# Minibinder design review: an NAD(P)-binding domain protein

The target was an NAD(P)-binding domain protein from Sordariomycetes.

Target sequence: MAAKAIPVIVCGRRETIGESVAAGLKPEYELVHFVKTPEAGVKDLPLVLKGIPPETAASGVGTGNIADGAKAVILGGGYDDNDYEVMRKAVDAAALERRPVWLRNDLSVAMPPPGPEYGKAVVVRVKNLLSKLKKENSLDAAGSNMYWF

Starting binder: KNLKELEEKYKGKLGDAEAYFSFFYLLNKYKAYERLAKEGASKEKLEKMAEMTKGEFEYHIEREEDEELKKDLKDLKKEFLKLVEKVEKALN

Predicted structure:
């Protein structure tokens, strides 16, 4: 029996990297919504995590299958502490019954140059962490923890 | 431009994420290095991150076609190198 893909949201800045990440996350994870700016994240994340369509058009990257919200919000390397904090605050204020885990890019980890290999490296790091969290039952935990990938 | 002037200039450009990705990414690298140094990361880790970040600056500067952004990336690199020098001096 094939397992249903786990819905995730990715916050990045370049749609081409987002497309590569979406493809690489399959089949285990479905990128349901792609956030391109912290401002869009503050506005959209509380809605999408409730399964409510955002007011602004999403990029072409995400599938739009948001009925079940998302288990993780994944922030790319272009999102700093303040970006995380403002988006986290907006989501926390939404009082979600099921809160996502937050994954942040550990910028001390060596990476290939930006481009197709960058996206592949992001996917490897994200899948490794999500697999670990899944084994620990941390994706369904009551706490809305933040982890570095 | 110094770091304060660069941050102020780019504060209003957050809505154009794709055009200014290199700036926000490299500014975040600057901040991450600064944070690691303040948290007492090892000399080896800081040196590795400094070398990686210098390479990323060079990569983005070389490929940037917008001359204004290219100049600002060079200024940001200069600020980063000043931070690295300060941190490495403190490690001795």
């Amino acid at each position: 029996m094939a397992a249903k893909a786990i819905p995730v949201i990715v916050c990045g800045r370049r749609e081409t990297i987002g497309e590569s990440v979406a493809a690489g996350l399959k089949p285990e994870y479905e990128l349901v919504h792609f956030v391109k700016t912290p401002e869009a994240g503050v506005k959209d994340l509380p809605l999408v995590l409730k399964g409510i369509p955002p007011e602004t058009a999403a990029s072409g990257v995400g599938t739009g299958n948001i009925a079940d919200g998302a288990k993780a919000v994944i922030l790319g390397g272009g999102y700093d502490d303040n970006d995380y904090e403002v988006m986290r605050k907006a989501v926390d204020a939404a009082a979600l019954e099921r809160r996502p885990v937050w994954l942040r890019n550990d910028l001390s980890v060596a990476m290939p140059p930006p481009g197709p290999e960058y996206g592949k490296a992001v996917v490897v790091r994200v899948k490794n962490l999500l697999s670990k969290l899944k084994k620990e039952n941390s994706l369904d935990a009551a706490g809305s923890n933040m982890y570095w990938f | 431009k110094n770091l304060k002037e660069l941050e102020e200039k780019y504060k209003g450009k957050l809505g154009d994420a794709e055009a200014y990705f290199s700036f926000f990414y490299l500014l975040n690298k600057y901040k991450a290095y600064e944070r690691l140094a303040k948290e007492g990361a090892s000399k080896e880790k800081l040196e590795k991150m400094a070398e990686m970040t210098k390479g990323e600056f060079e990569y983005h500067i070389e490929r940037e076609e917008d001359e204004e952004l290219k100049k600002d990336l060079k200024d940001l690199k200069k600020e980063f190198l000043k931070l690295v020098e300060k941190v490495e001096k403190a490690l001795n």

All structures and binding outcomes here were computed, not measured.

## Helix 2 and the loop before it

Round 1 tried Y25Q/R35A/K45Q in the binder. Y25 had rested on target G77, R35 had formed a salt bridge with target D81, and K45 had grazed target S108. According to the prediction, the variant bound far worse than the starting design, which remained the reference. No reliable pose emerged, but losing an aromatic contact and a charge pair together may have been costly.

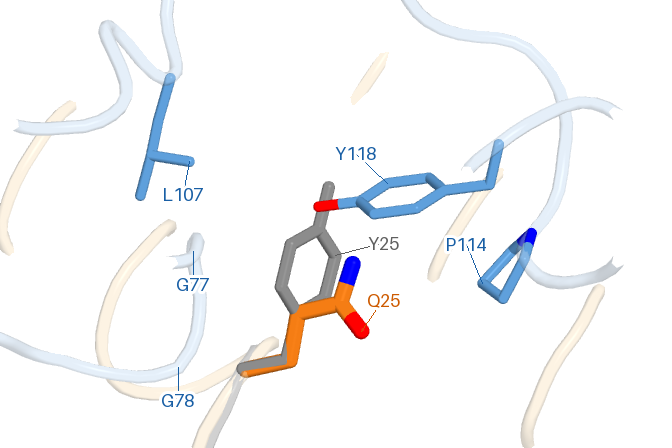
Y25Q overlaid on the earlier pose near target G77 and Y118, with the old side chain gray, the new one orange and target residues blue. Dashes in these pictures mark polar contacts in a single prediction; the discussion ignores those that don't recur across predictions.

Round 2 made A17P/Y25W/M52I, where A17 had touched target R13, Y25 target G77, and M52 target S108, V109 and A110. This combination tended to worsen predicted binding. Its placement was uncertain, though proline, lacking a backbone NH, may have disturbed helix 2.

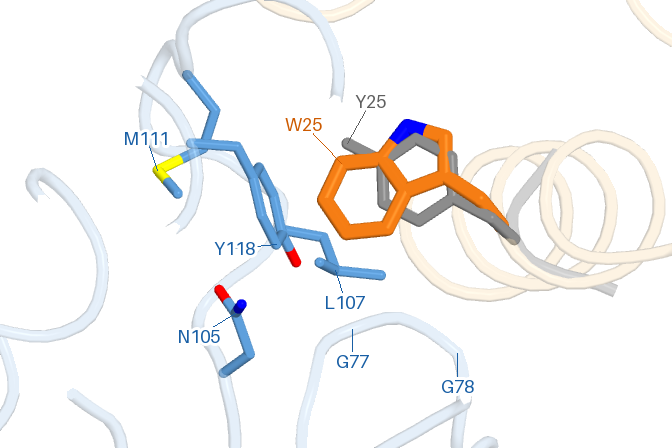
Y25W with target G77, L107 and Y118.

Round 3 introduced L14S/K29Y/E67K. Loop residue L14 had lain against target E39, K29 had contacted target L107 and hydrogen-bonded to its backbone, and E67 in helix 4 had no steady partner. With these mutations we saw tighter predicted binding, and the variant became the reference. S14 hydrogen-bonded to target R13 and E39, Y29 stayed against target L107, and binder A17 gained contact with target K36. Serine plausibly suited its charged neighbours better than leucine, although its contribution was not isolated.

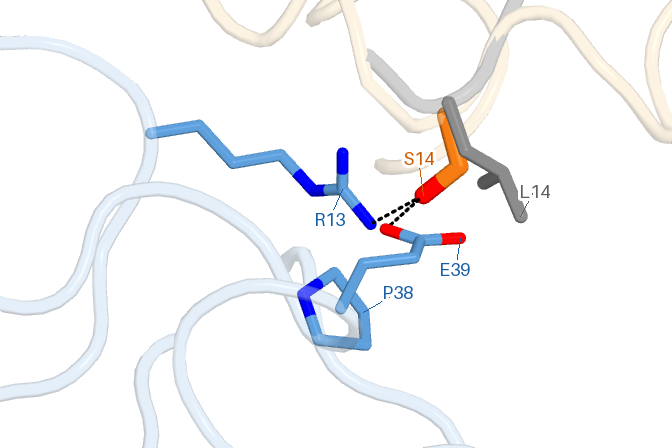
L14S with target R13, P38 and E39.

Round 4 tested S14Y/Y25F/Y29K. S14 had bonded to target R13 and E39, Y25 now touched target G77 and hydrogen-bonded to target Y118, and Y29 met target L107. Modelled recognition of the target was poorer than in the reference. K29 recovered its backbone bond, but Y14 merely leaned on target E39, and F25 kept its packing without the hydroxyl's bond. The lost polar contacts may explain the decline.

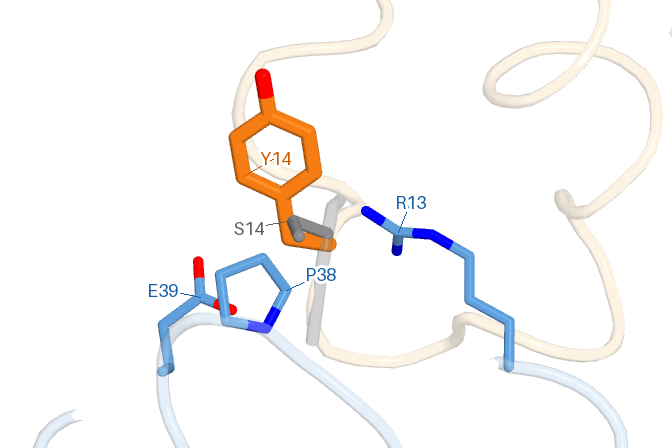
S14Y with target R13, P38 and E39.

Round 5 made G15H/A17Q/Y25M. Loop residue G15 had skimmed target T37 and E39, A17 had touched target R13 and K36, and Y25 target G77 and Y118. Predicted affinity went down. H15 found no steady partner, Q17 bonded to target R13 and touched target T37, and M25 retained only the packing. Binder S14 also lost its backbone bond to target R13, suggesting that larger neighbours unsettled the loop.

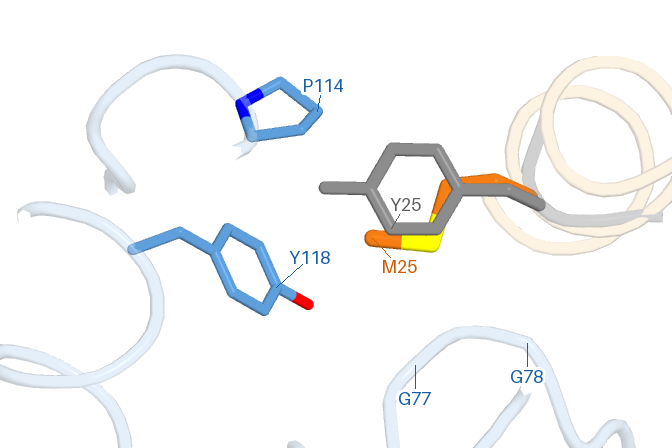
Y25M with target G77, P114 and Y118.

## Helices 2 and 3 against the target's loops

Round 6 tried Y29F/M52V/Y59V. Y29 had contacted target L107, M52 had covered target S108 through A110, and Y59 had held target P114 through packing and a backbone hydrogen bond. Relative to the reference, the computed interaction was far weaker. There was no dependable pose, but two short, β-branched valines may have reduced both the reach and the stability of helix 3.

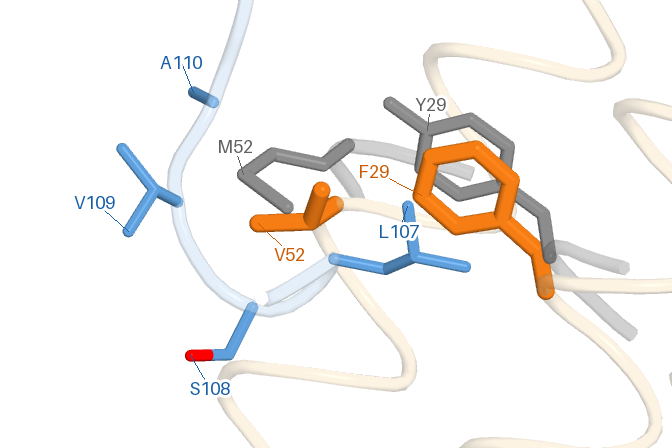
M52V and Y29F with target L107 through A110.

Round 7 introduced N28Y/Y29V/K45L. N28 had hydrogen-bonded to the backbone of target G77 and Y79 and touched target D80 and L107. Y29 had also met target L107, while K45 had brushed target S108. The variant was predicted to bind far worse than the reference. It could not be placed reliably, perhaps because tyrosine could not reproduce the compact amide's backbone bonds.

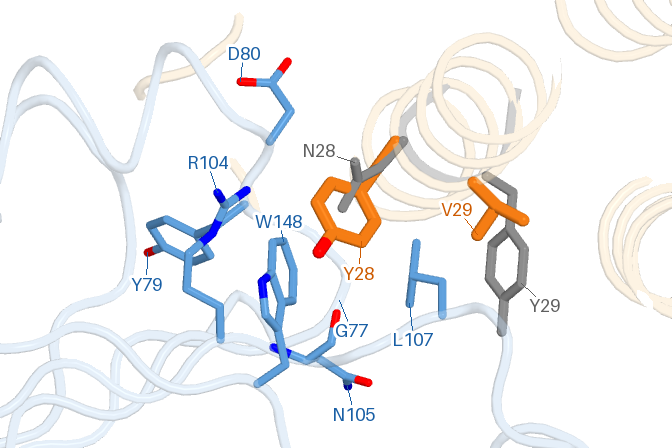
N28Y and Y29V overlaid on the earlier pose near target G77, Y79, D80 and L107.

Round 8 made G12P/Y25W/E56Y. Loop residue G12 had no steady partner, Y25 had engaged target G77 and Y118, and E56 had only grazed target P114. This set tended to improve predicted binding and was carried forward as the reference. W25 spanned target G77, P114 and Y118, while Y56 lay against target P114 and bonded to the backbone of target M111 and P112. Binder P12 made no lasting contact, and M52 lost target S108. Aromatic rings pack well against proline, a likely source of the gain. Y25W had also appeared in round 2, so its accompanying mutations or background evidently mattered.

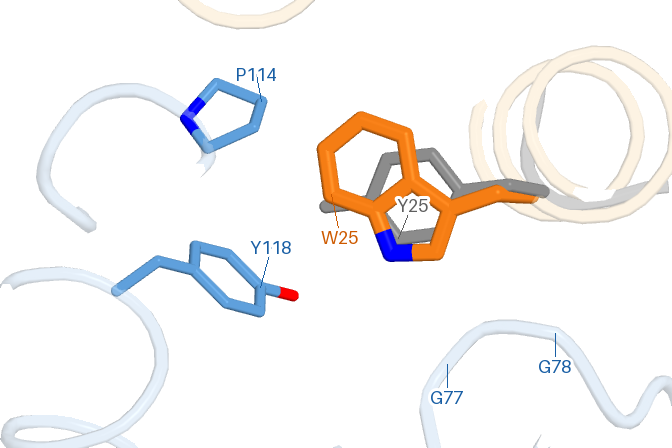
Y25W with target G77, P114 and Y118.

Round 9 tested S14W/Y29L/L36H. In the new reference, S14 bonded to target E39, Y29 touched target L107 and bonded to target Y118, and L36 met target S108. Introducing these mutations gave far looser predicted binding. No trustworthy pose resulted, though removing two hydrogen-bonding hydroxyls and crowding the loop could both have contributed.

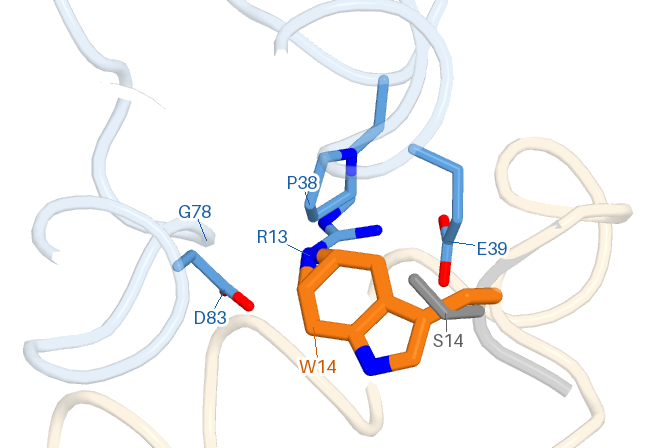
S14W with target R13, P38 and E39.

Round 10 tried F24Y/Y29K/Y56E. F24 had rested on target R13, Y29 had engaged target L107 and Y118, and Y56 target M111, P112 and P114. Predicted recognition was far poorer than in the reference. Y24 kept its contact, K29 bonded to the backbone of target L107 instead of to target Y118, and E56 had no steady partner. Binder Y59 also lost its packing against target P114. Contacts gained elsewhere apparently could not replace those of the two tyrosines removed.

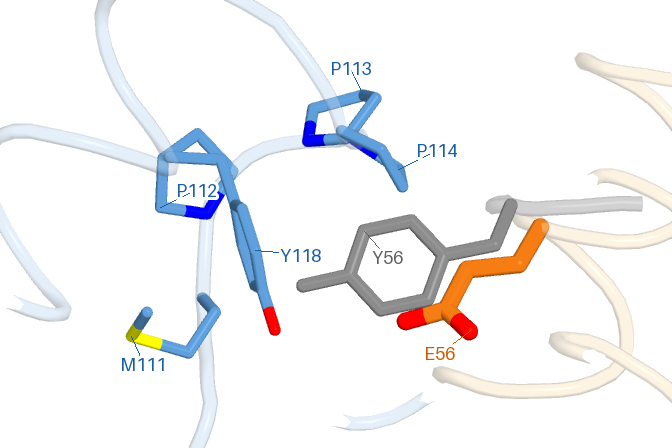
Y56E with target M111, P112 and P114.

Round 11 made N28V/L36S/H60M. N28 had bonded to the backbone of target G77 and Y79, L36 had touched target S108, and H60 target P114. The modelled interaction became far weaker than the reference's. The pose was unresolved, but valine's side chain cannot hydrogen-bond, so the missing amide was a suspect, as in round 7.

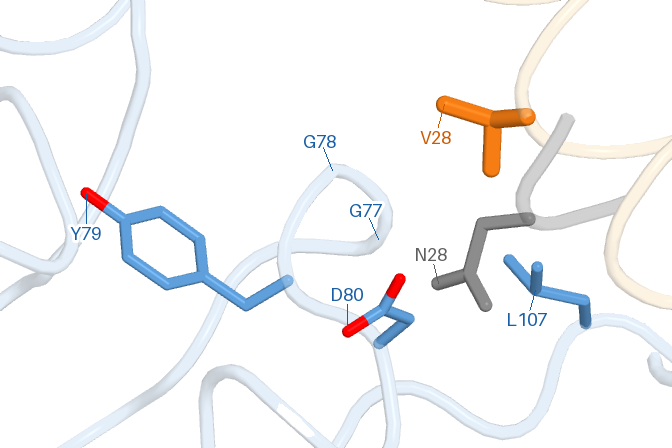
N28V with target G77, Y79, D80 and L107.

Round 12 introduced W25T/K31G/H60Y. W25 had spanned target G77, P114 and Y118, K31 had paired with target D80, and H60 had touched target P114. By the prediction, this variant bound worse than the reference. Y60 preserved its contact, but T25 scarcely reached target G77 and G78, and the salt bridge disappeared. Reduced packing, the lost charge pair and a flexible glycine within helix 2 were all plausible causes.

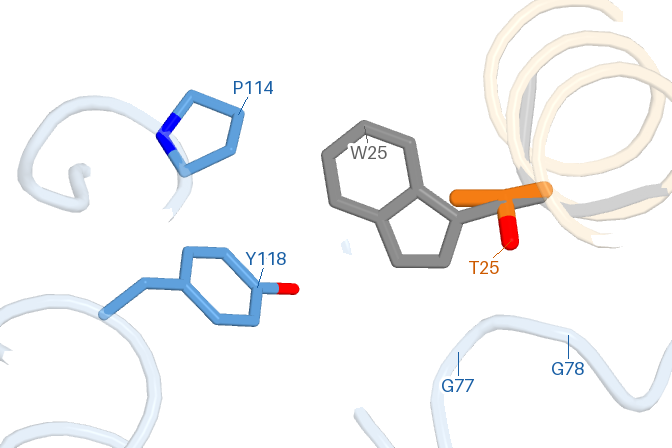
W25T with target G77, G78, P114 and Y118.

## The target's arginine pair and proline-rich loop

Round 13 tested F21T/L36Q/Y56A. F21 had lain against target R13, R14 and I17, L36 against target S108, and Y56 along target M111, P112 and P114. Together these mutations greatly worsened predicted binding. No convincing pose was found, possibly because aromatic surface had been stripped from two separate patches.

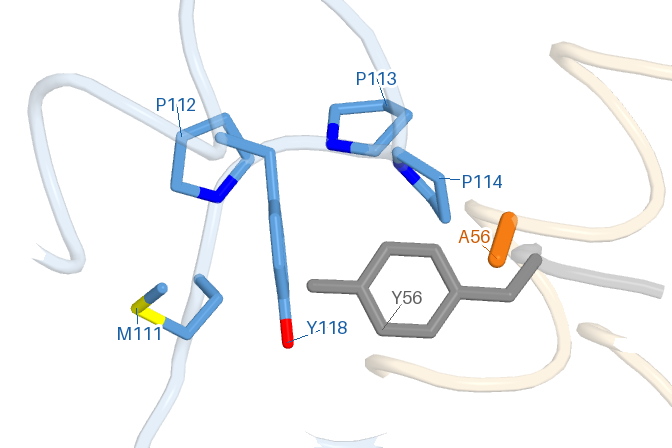
Y56A with target M111, P112 and P114.

Round 14 made E18D/M52E/Y56L. E18 had touched target R14, formed a salt bridge with target K36 and bonded to the backbone of target E15, despite their like charges. M52 had covered target V109 and A110, and Y56 had held the target's proline-rich loop. With these changes we saw looser predicted binding. The pose shifted, D18 and L56 had no steady partners, and E52 retained only target A110. Binder N28 also lost its bond to target Y79. Aspartate may have been too short, and leucine lacked the ring and hydroxyl that tyrosine had used.

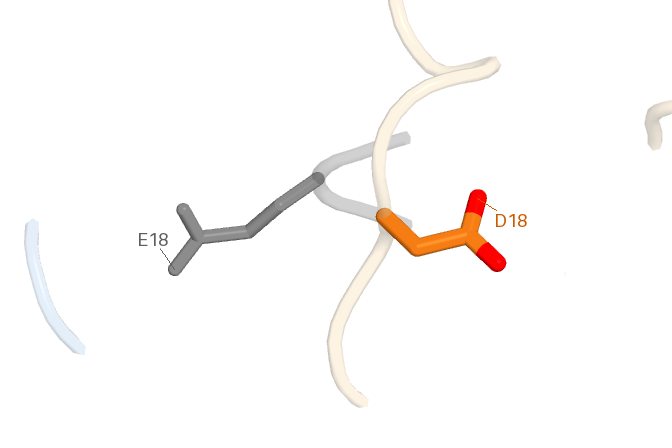
E18D with the old binder overlaid on the new pose and no target residue near enough to draw.

Round 15 tried S14K/F24H/Y29I. S14 had bonded to target E39, F24 had touched target R13, and Y29 target L107 and Y118. Computed recognition was far poorer than in the reference. K14 and H24 made no lasting contacts, I29 kept only target L107, and binder N28 lost target Y79 and L107 while gaining a bond to target G78. Lysine's potential attraction to target E39 was perhaps offset by nearby target R13.

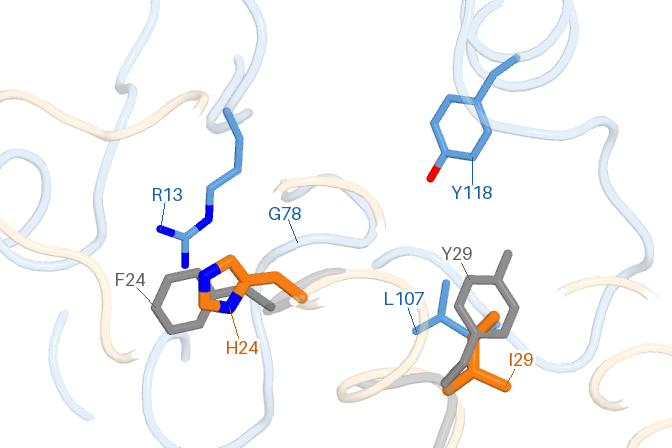
Y29I and F24H with target R13, L107 and Y118.

## The whole interface

The best design came from round 8. It carried G12P/L14S/Y25W/K29Y/E56Y/E67K and was predicted to bind far better than the start, with a confidently modelled interface.

Final binder: KNLKELEEKYKPKSGDAEAYFSFFWLLNYYKAYERLAKEGASKEKLEKMAEMTKGYFEYHIEREEDKELKKDLKDLKKEFLKLVEKVEKALN

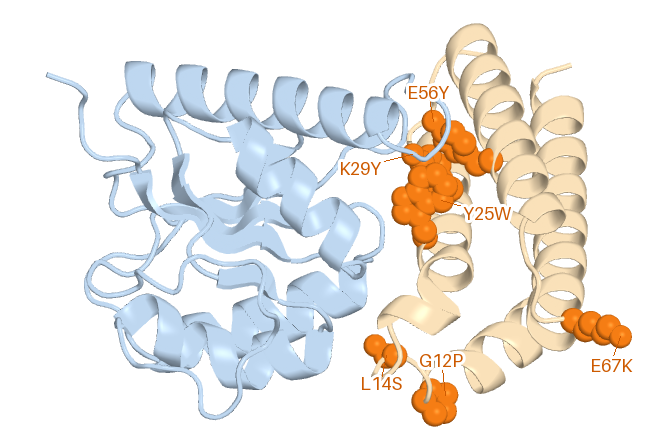
The final complex, with the target pale blue, the binder pale orange and side chains changed from the start as orange spheres.

Because mutations always came in groups, individual preferences remain inferences. The predictions favored aromatics around target L107, P114 and Y118: a broad ring at binder W25, and hydrogen-bonding tyrosines at 29, 56 and 59. They also favored compact polar groups at binder S14 and N28, with F21 and F24 against target R13. Long charged side chains at binder E18, K31 and R35 paired with target K36, D80 and D81, respectively, while nonpolar L36, M49 and M52 covered target L107 through A110.

On this evidence, the changes to avoid are bulk at binder position 14, loss of the amide at 28, shrinking the interface aromatics, shortening the salt-bridging side chains, and proline or glycine within helix 2.